How can a nanobody cover an exposed patch of hydrophobic helix when charged side chains border it? A recombinase family protein from an unclassified Streptomyces poses this problem with a site of aliphatic and aromatic residues flanked by aspartates and arginines. Burying the nonpolar surface is useful, but any charge stripped of water along the way needs a partner.

The target sequence, possibly a single domain of the protein: MKPLIYGYMRLFSDVTDQQVYATEQEMRRFAQAAGFQLAAVFHDVESGSHEAFYELGVALRRADAHDVVLPSLPHLSTNDVLQDALLDCLEDRFQAQVHVLATPATQDNLSPADKR

The starting nanobody: QVQLQESGGGLVQAGGSLRLSCAASGGLSSAYFIAWFRQAPGKAREFAAGIGNSDGRTDYEDSVKGRFTISRDNAKNTMYLQMNSLKPEDTAVYYCAALGDYDFDPEDVPPGLFYWGKGTQVTVSS

Predicted complex (target, then binder):
Amino acid sequence: MKPLIYGYMRLFSDVTDQQVYATEQEMRRFAQAAGFQLAAVFHDVESGSHEAFYELGVALRRADAHDVVLPSLPHLSTNDVLQDALLDCLEDRFQAQVHVLATPATQDNLSPADKR
Amino acid sequence: QVQLQESGGGLVQAGGSLRLSCAASGGLSSAYFIAWFRQAPGKAREFAAGIGNSDGRTDYEDSVKGRFTISRDNAKNTMYLQMNSLKPEDTAVYYCAALGDYDFDPEDVPPGLFYWGKGTQVTVSS
């Protein structure tokens, strides 16, 4: 029986449906390669919103799961202090290991040429 | 459960100072992030200042940087916002917030990720 992993990502204002799908496929490939079953991907849709992060916490508790995959750390928050606090929450409160994809495909702080 | 109560708001002339306090019923030292947000008339609630628990780093919204100072006193279980050089555009309801220790029972948990205070009104007259 494979351990569960949950995905979490933020839908930045300029992200396309194709980019979202590609990121979810990267999460699925990561899970398969690392021996996890990808149970769900949670999405926060507004800047500064953390409703889906809260739901991720509920899912981790209910499933007794301990693994989360993110496309990159700015998906938690672009505020560095809050970003670190959310990592601490996942690691200390939820006892979850945080995995980050190797290639951040939808990071808005990249130059326009890098987003291609 | 953490209950937060703000105090120290009021009416002040531009250029003046106020100190807001946020008293917590639970331990602020167990919070991962504590912050002040504000909501001006007709606007969304916006981040103003925050402190991370693990390293004590602070962050400020650009429009308040250099004028506002966030701090905490863990022994008194209280967070503060010192507001200097106040401007009319600082007029808002100020809320304290904590990302903290709470149970993730979906039937009993507060809505959303943060615990929020009830707010305190700050009015800066020109």

All structures and binding outcomes here come from computation, and none has been measured. Numbering runs sequentially along each chain, without an antibody scheme. Mutations are always in the nanobody, and target residues are identified as such.

Initially, CDR1 sets Tyr32 and Phe33 against the target helix running from Val81 to Arg93, while CDR2 pairs Arg57 with target Asp84. CDR3 offers Asp101 and Asp103 to target Arg93 and reaches the neighboring helix around target Tyr54. This sequence begins as the current lead, and each design is built from, and compared with, the lead at that point.

Design 1. What does Phe33→Tyr/Gly52→Val/Asp103→Glu do to the starting nanobody?

Prediction: It ranks far lower. In the lead, Phe33 covers target Val81, Leu82 and Ala85, Gly52 grazes target Val81, and Asp103 pairs with target Arg93. The variant has no reliable pose. A branched valine in CDR2 might crowd the aromatic ring at 33, but no contacts are available to test this.

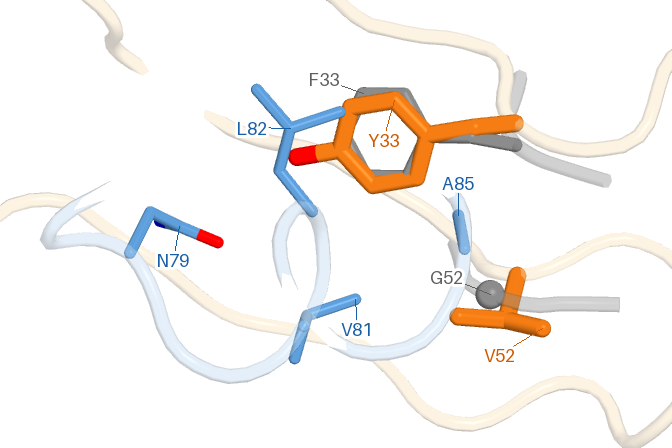
Phe33→Tyr and Gly52→Val near target Asn79, Val81, Leu82 and Ala85, with old side chains gray, new ones orange and target residues blue. Throughout, dashed lines are the polar contacts of just the one model drawn; the discussion ignores those that don't recur across predictions.

Design 2. How does Phe33→Tyr/Pro106→Asp/Leu113→Val compare?

Prediction: The combination is neutral, and the lead stays. Tyr33 keeps the phenylalanine's packing and adds a hydrogen bond to target Asn79. In CDR3, Val113 retains target His50 and Phe53 and adds Tyr54, while Asp106 loses proline's faint contact with target Arg62. Tyrosine at 33 seems tolerable, so it is unlikely to explain design 1 alone.

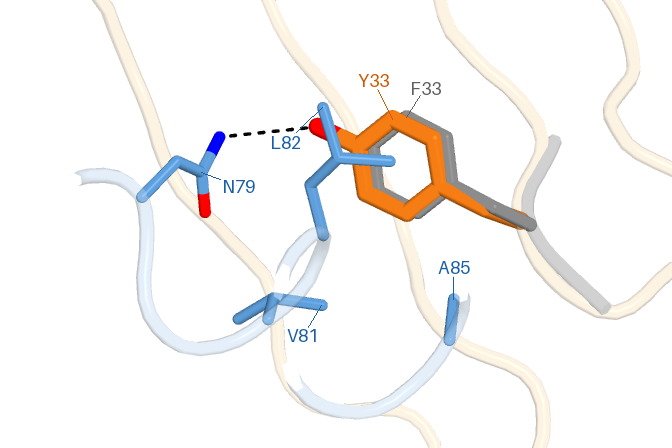
Phe33→Tyr beside target Asn79, Val81, Leu82 and Ala85.

Design 3. What follows from Phe33→Val/Val109→Glu?

Prediction: The modelled interaction gets much stronger, and this becomes the current lead. Glu109 trades packing on target Tyr54 for a salt bridge with target Arg61. The smaller Val33 keeps only target Ala85, but framework Phe47 now meets target Asn79 and Leu82, and Asp103 releases target Arg93. Removing the ring may let the nanobody reseat while the glutamate secures CDR3, though their contributions cannot be separated.

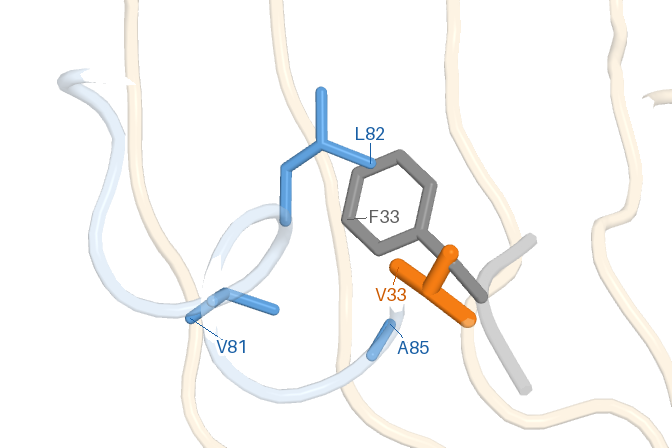
Phe33→Val beside target Val81, Leu82 and Ala85.

Design 4. With those mutations carried forward, what is the effect of Tyr32→Leu/Asp59→Glu/Leu113→Ile?

Prediction: It is strongly deleterious. Tyr32 lies across target Ala85, Asp88, Cys89 and Asp92, whereas leucine hardly reaches the helix. In CDR2, Glu59 loses a hydrogen bond to the backbone of target Asp80 yet remains near its negative charge. Ile113 keeps the same partners as leucine, so the first two mutations are the likelier causes.

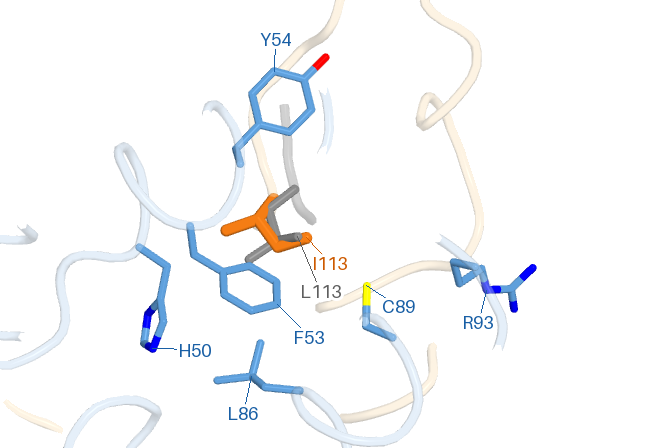
Leu113→Ile among target His50, Phe53 and Tyr54.

Design 5. Where does Phe104→Ile/Leu113→Arg rank?

Prediction: About level with the lead, which is kept. Ile104 gives up the phenylalanine's packing on target Arg93 and Phe94, and Arg113 retains only target Tyr54. Meanwhile Asp101 gains a salt bridge with target Arg93, and framework Phe37 meets target His50. These gains may offset the losses, and neither original CDR3 side chain appears indispensable.

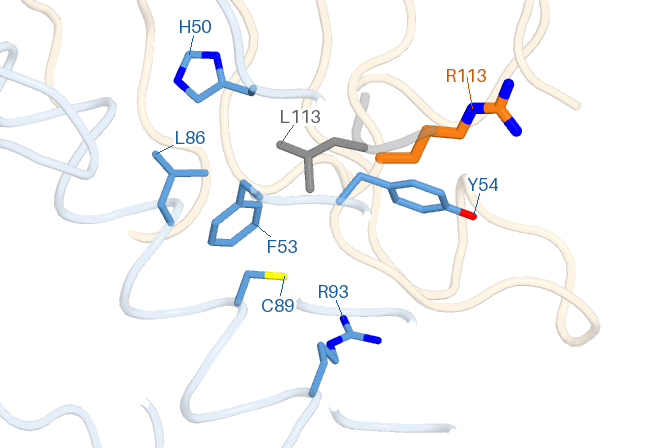
Leu113→Arg near target His50, Phe53 and Tyr54.

Design 6. What happens with Arg57→Tyr/Phe104→Asp/Gly112→Phe?

Prediction: The change is computed to be highly unfavorable, and no dependable pose emerges. Tyrosine cannot reproduce the salt bridge from Arg57 to target Asp84. Aspartate puts a charge where Phe104 meets target Phe94, and a large ring replaces a glycine that skims target Tyr54 and Arg93. Any of these could be responsible.

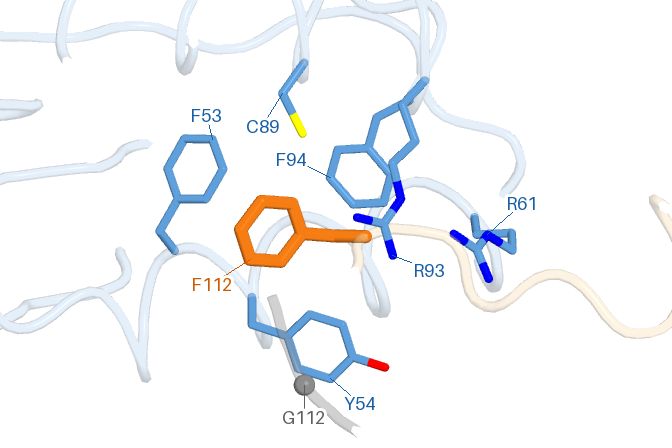
Gly112→Phe, overlaid on the lead's pose, near target Tyr54, Cys89, Arg93 and Phe94.

Design 7. How does the nanobody respond to Gly52→Phe/Leu99→Ile/Leu113→Phe?

Prediction: It ranks much lower. Both rings find partners: Phe52 meets target Val81, Asp84 and Ala85, and Phe113 spreads from target Phe53 and Tyr54 to Cys89, Arg93 and Phe94. However, CDR3's Leu99 rests on target Ala85, Leu86 and Cys89, and isoleucine loses all three. The added bulk may disturb the central fit, or shield target Asp84 without compensating its charge.

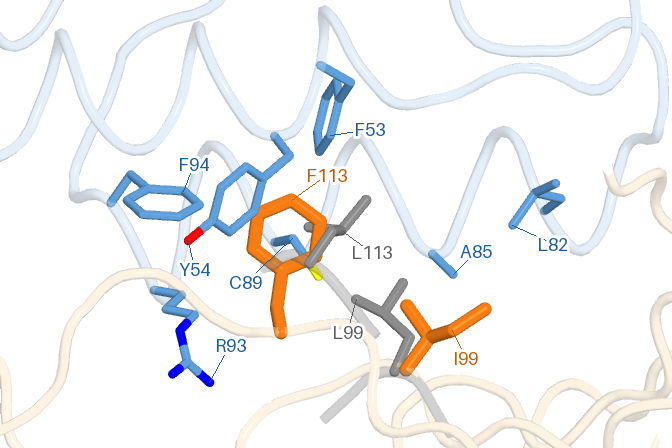
Leu113→Phe and Leu99→Ile near target Tyr54, Ala85, Cys89 and Phe94, with the old binder overlaid on the new pose.

Design 8. What comes of Gly52→Arg/Pro111→Val/Gly112→Pro?

Prediction: The set is beneficial and becomes the current lead. Where glycine offers almost nothing, Arg52 lies against target Asp84 and forms a salt bridge with target Asp88. Position 111, previously without a steady partner, now packs on target Tyr54, Gly57 and Val58. Pro112 nestles against target Cys89, Arg93 and Phe94, and Tyr32 gains a hydrogen bond to target Asp92. Charge pairing, compact packing and a stiffer loop could all contribute.

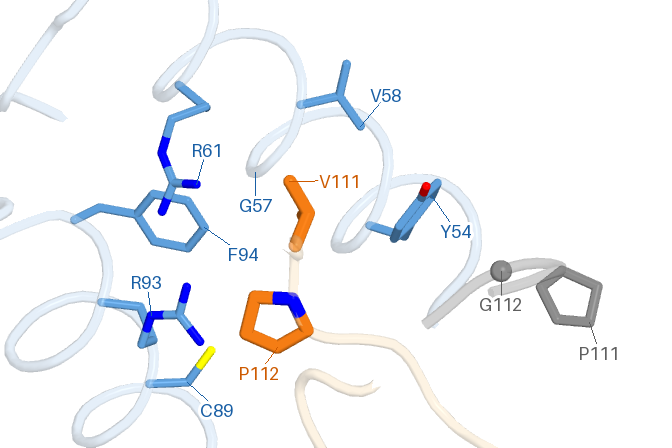
Gly112→Pro and Pro111→Val near target Tyr54, Val58, Cys89 and Phe94, with the old binder overlaid on the new pose.

Design 9. Starting from this lead, what does Tyr32→Lys/Glu107→Asp/Pro110→Asp do?

Prediction: The modelled interaction gets far weaker. Lysine might seem suited to target Asp88 and Asp92, but it only brushes them, giving up the tyrosine's broad packing and hydrogen bond. Asp110 loses the backbone hydrogen bond that proline makes to target Arg93. Position 107 has no steady contact either way, so suspicion falls on the other two.

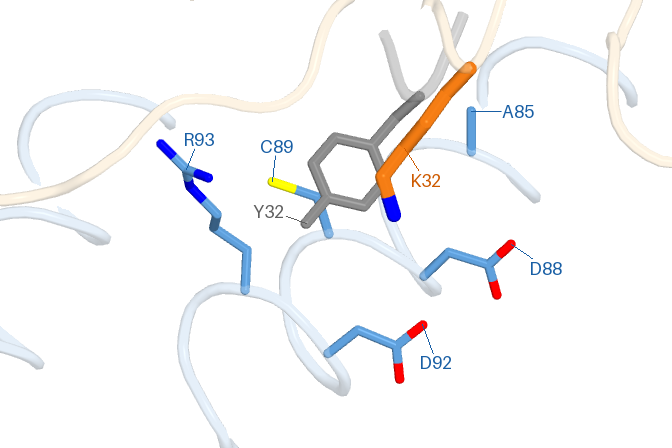
Tyr32→Lys beside target Asp88, Cys89, Asp92 and Arg93.

Design 10. How does Ser29→Asp/Ala31→Val fare?

Prediction: It ranks lower. Neither CDR1 position holds a steady target contact before or after, so direct contacts do not explain the result. Elsewhere, Val33 loses target Leu82 and Pro110 loses its hydrogen bond to target Arg93, hinting at an indirect effect on how the loops sit.

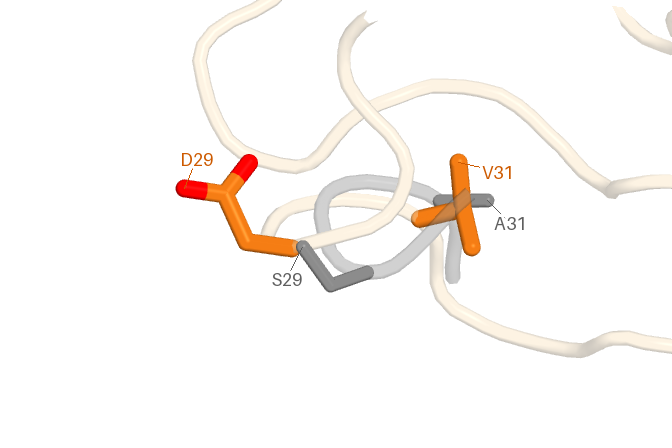
Ser29→Asp and Ala31→Val, with no target residue close enough to draw.

Design 11. What is expected of Ile34→Leu/Glu107→Asp?

Prediction: The pair is unfavorable. These conservative mutations in CDR1 and CDR3 also lie off the interface. Leu99 gains packing, but the hydrogen bonds from Ser54 to target Asp88 and from Pro110 to target Arg93 disappear. Altered loop support is possible, though the contacts leave the cause open.

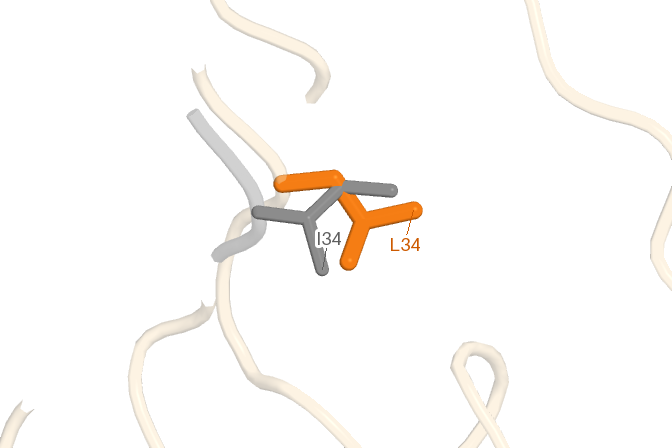
Ile34→Leu, with no target residue near enough to be shown.

Design 12. What results from Tyr32→Phe/Arg57→Tyr/Thr58→Val?

Prediction: It is strongly deleterious. Phe32 keeps target Asp88 and Cys89 but, lacking a hydroxyl, cannot hydrogen-bond to target Asp92. Tyr57 keeps target Val81 without the salt bridge, and position 58 remains marginal. The pose shifts, with Arg52 switching its salt bridge from target Asp88 to Asp84. Packing alone seems a poor substitute for the lost polar contacts.

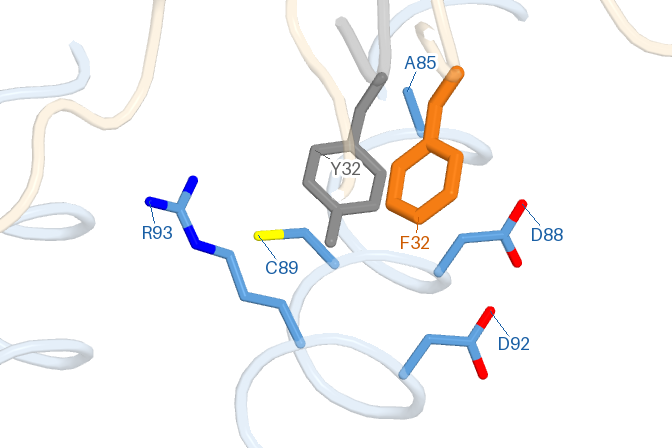
Tyr32→Phe beside target Asp88, Cys89, Asp92 and Arg93.

Design 13. How does Tyr32→Arg/Arg57→Gly/Asp101→Leu rank?

Prediction: Far lower than the lead. Arg32 forms salt bridges with target Asp88 and Asp92 but abandons target Cys89 and Arg93. Gly57 loses the pairing with target Asp84, and Leu101 exchanges a salt bridge to target Arg93 for packing on target Cys89. Arg52 again moves its bridge to target Asp84. The new ion pairs apparently cannot repay these combined losses.

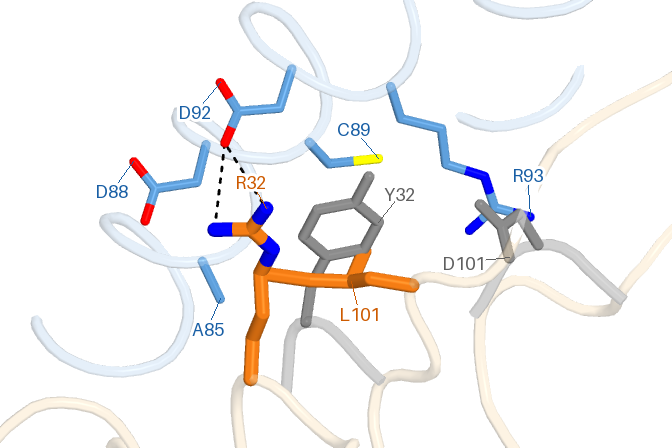
Tyr32→Arg and Asp101→Leu near target Asp88, Cys89, Asp92 and Arg93.

Design 14. What is the outcome of Ser30→Asn/Tyr32→Lys?

Prediction: The modelled interaction weakens sharply. Position 30 makes no steady contact as either residue, while Lys32 only grazes the helix that tyrosine covers. Val33 and Phe47 both lose target Leu82. This points toward the loss of Tyr32, although an indirect effect of Asn30 remains possible.

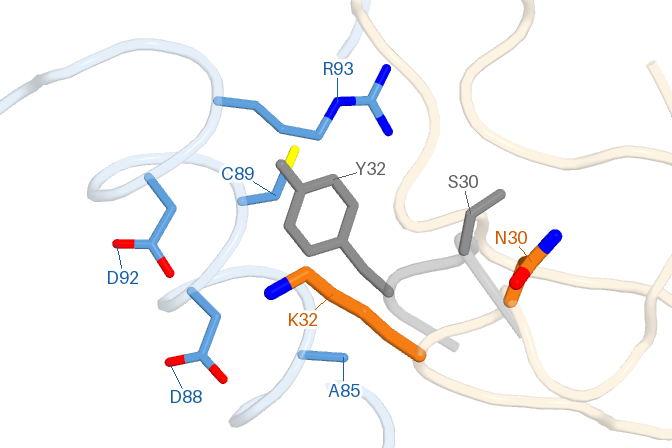
Tyr32→Lys and Ser30→Asn, with target Asp88, Cys89, Asp92 and Arg93.

Design 15. What does Gly50→Leu/Arg52→Asn/Phe114→Arg bring?

Prediction: It is highly unfavorable, and the complex cannot be placed reliably. Asparagine lacks the reach and charge that Arg52 brings to target Asp88. Arginine puts a charge where CDR3's Phe114 packs on target His50 and Leu82, and Leu50 adds bulk near target Val81. Each is a plausible liability, but none is isolated.

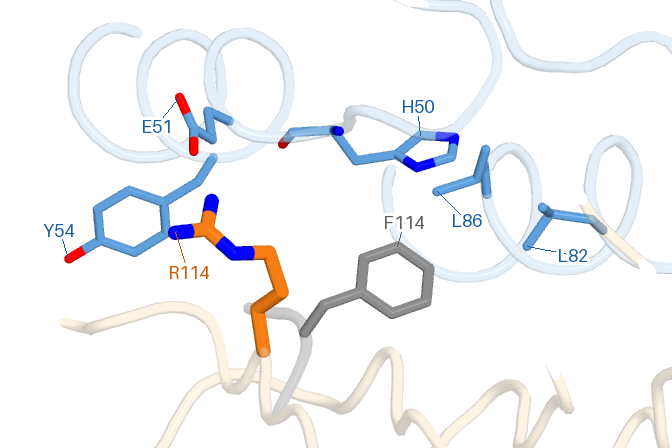
Phe114→Arg, overlaid on the lead's pose, near target His50, Leu82 and Leu86.

Design 16. How does Arg57→Val/Glu109→Tyr/Phe114→Tyr compare?

Prediction: It ranks far lower, without a trustworthy pose. The mutations remove the charges that pair with target Asp84 and Arg61, on separate helices, and add a hydroxyl to the ring beside target Leu82. Losing both electrostatic anchors is a reasonable explanation, though the hydroxyl may also matter.

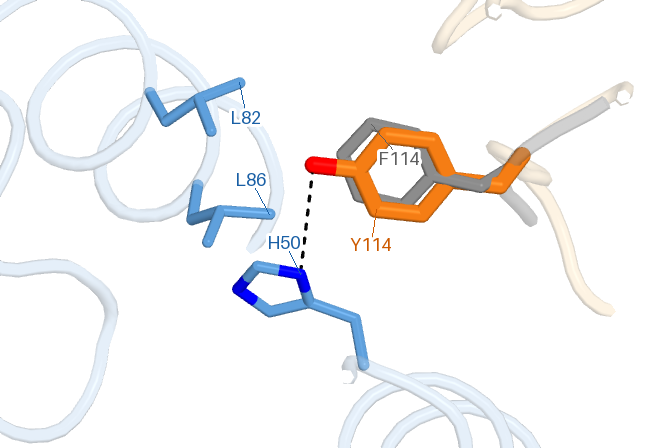
Phe114→Tyr beside target His50, Leu82 and Leu86.

Design 17. What follows from Ser30→Asn/Tyr32→Lys/Val111→Ile?

Prediction: The set is deleterious. Asn30 stays off the interface, and Lys32 makes only faint contact with target Asp88. Ile111 leaves the valine's site on target Tyr54, Gly57 and Val58 to pack on target Arg93 and hydrogen-bond to it through the backbone. The drop is smaller than in design 14, which differs only here, so isoleucine may partly compensate in this background.

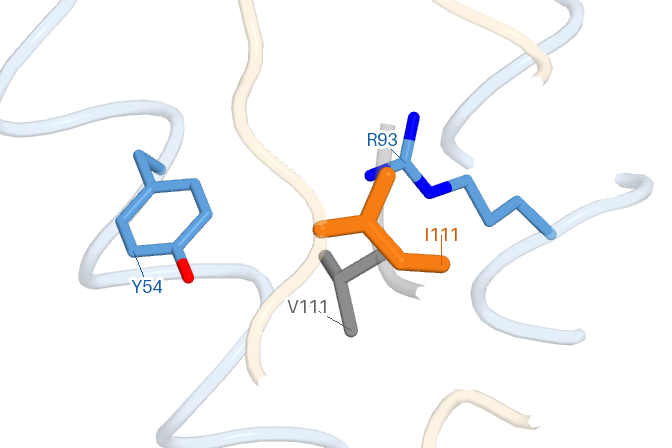
Val111→Ile near target Tyr54 and Arg93, with the old binder overlaid on the new pose.

Design 18. What is the effect of Tyr32→Lys/Ile34→Leu/Pro110→Asp?

Prediction: The modelled interaction gets weaker. The pose shifts and Lys32 forms a salt bridge with target Asp92, but the tyrosine's packing is gone. Asp110 loses the backbone hydrogen bond to target Arg93, and Leu34 has no steady contact. Even a paired lysine seems unable to make up for these losses.

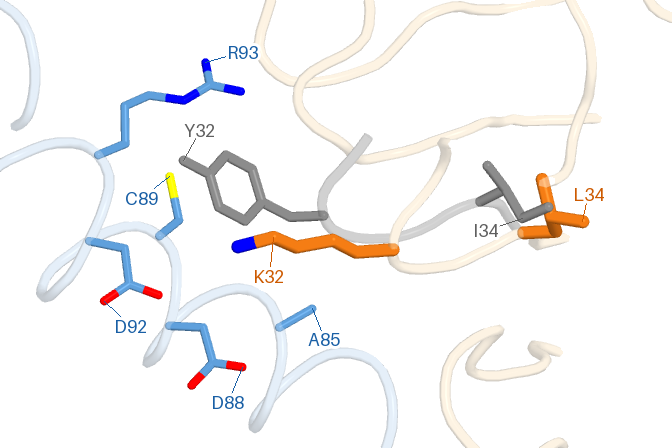
Tyr32→Lys and Ile34→Leu, with target Asp88, Cys89, Asp92 and Arg93.

The best overall is design 8, which carries Phe33→Val/Gly52→Arg/Val109→Glu/Pro111→Val/Gly112→Pro. It ranks far higher than the starting nanobody, and its interface is predicted with confidence.

Its sequence: QVQLQESGGGLVQAGGSLRLSCAASGGLSSAYVIAWFRQAPGKAREFAAGIRNSDGRTDYEDSVKGRFTISRDNAKNTMYLQMNSLKPEDTAVYYCAALGDYDFDPEDEPVPLFYWGKGTQVTVSS

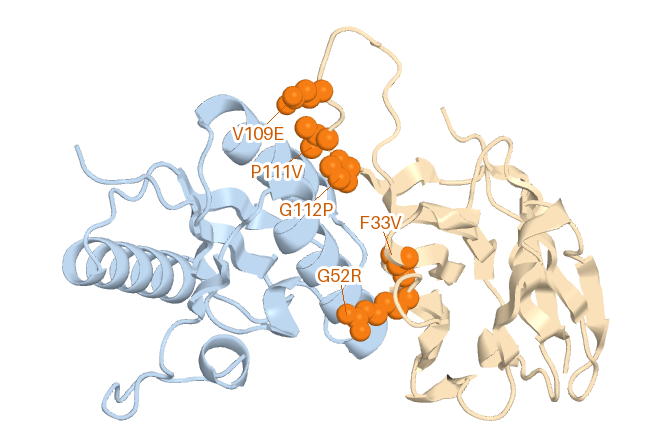
The whole final complex, with the target pale blue, the nanobody pale orange and side chains that differ from the start as orange spheres.

What, then, does this target want from a binder? The predictions favor compact nonpolar packing surrounded by matched charges, with the caution that every mutation is judged in combination. Tyrosine suits position 32, where its ring covers target Asp88, Cys89 and Arg93 and its hydroxyl can reach target Asp92. Every design replacing it ranks lower, as does every design replacing Arg57. Arginines at 52 and 57 complement target Asp88 and Asp84, while Asp101 and Glu109 answer target Arg93 and Arg61.

For packing, the predictions favor Val33 over target Leu82 and Ala85, Val111 against target Tyr54 and Val58, and Pro112 against target Cys89 and Phe94, supported by Phe47 and Phe114 around target Leu82. Pro110 is worth keeping for its backbone hydrogen bond, while positions 104 and 113 tolerate some variation in earlier leads. The results argue against hydrophobic residues at 52, against exchanging the ring at 32 for a charge, against removing paired charges, and against assuming that loop residues off the interface can be changed freely.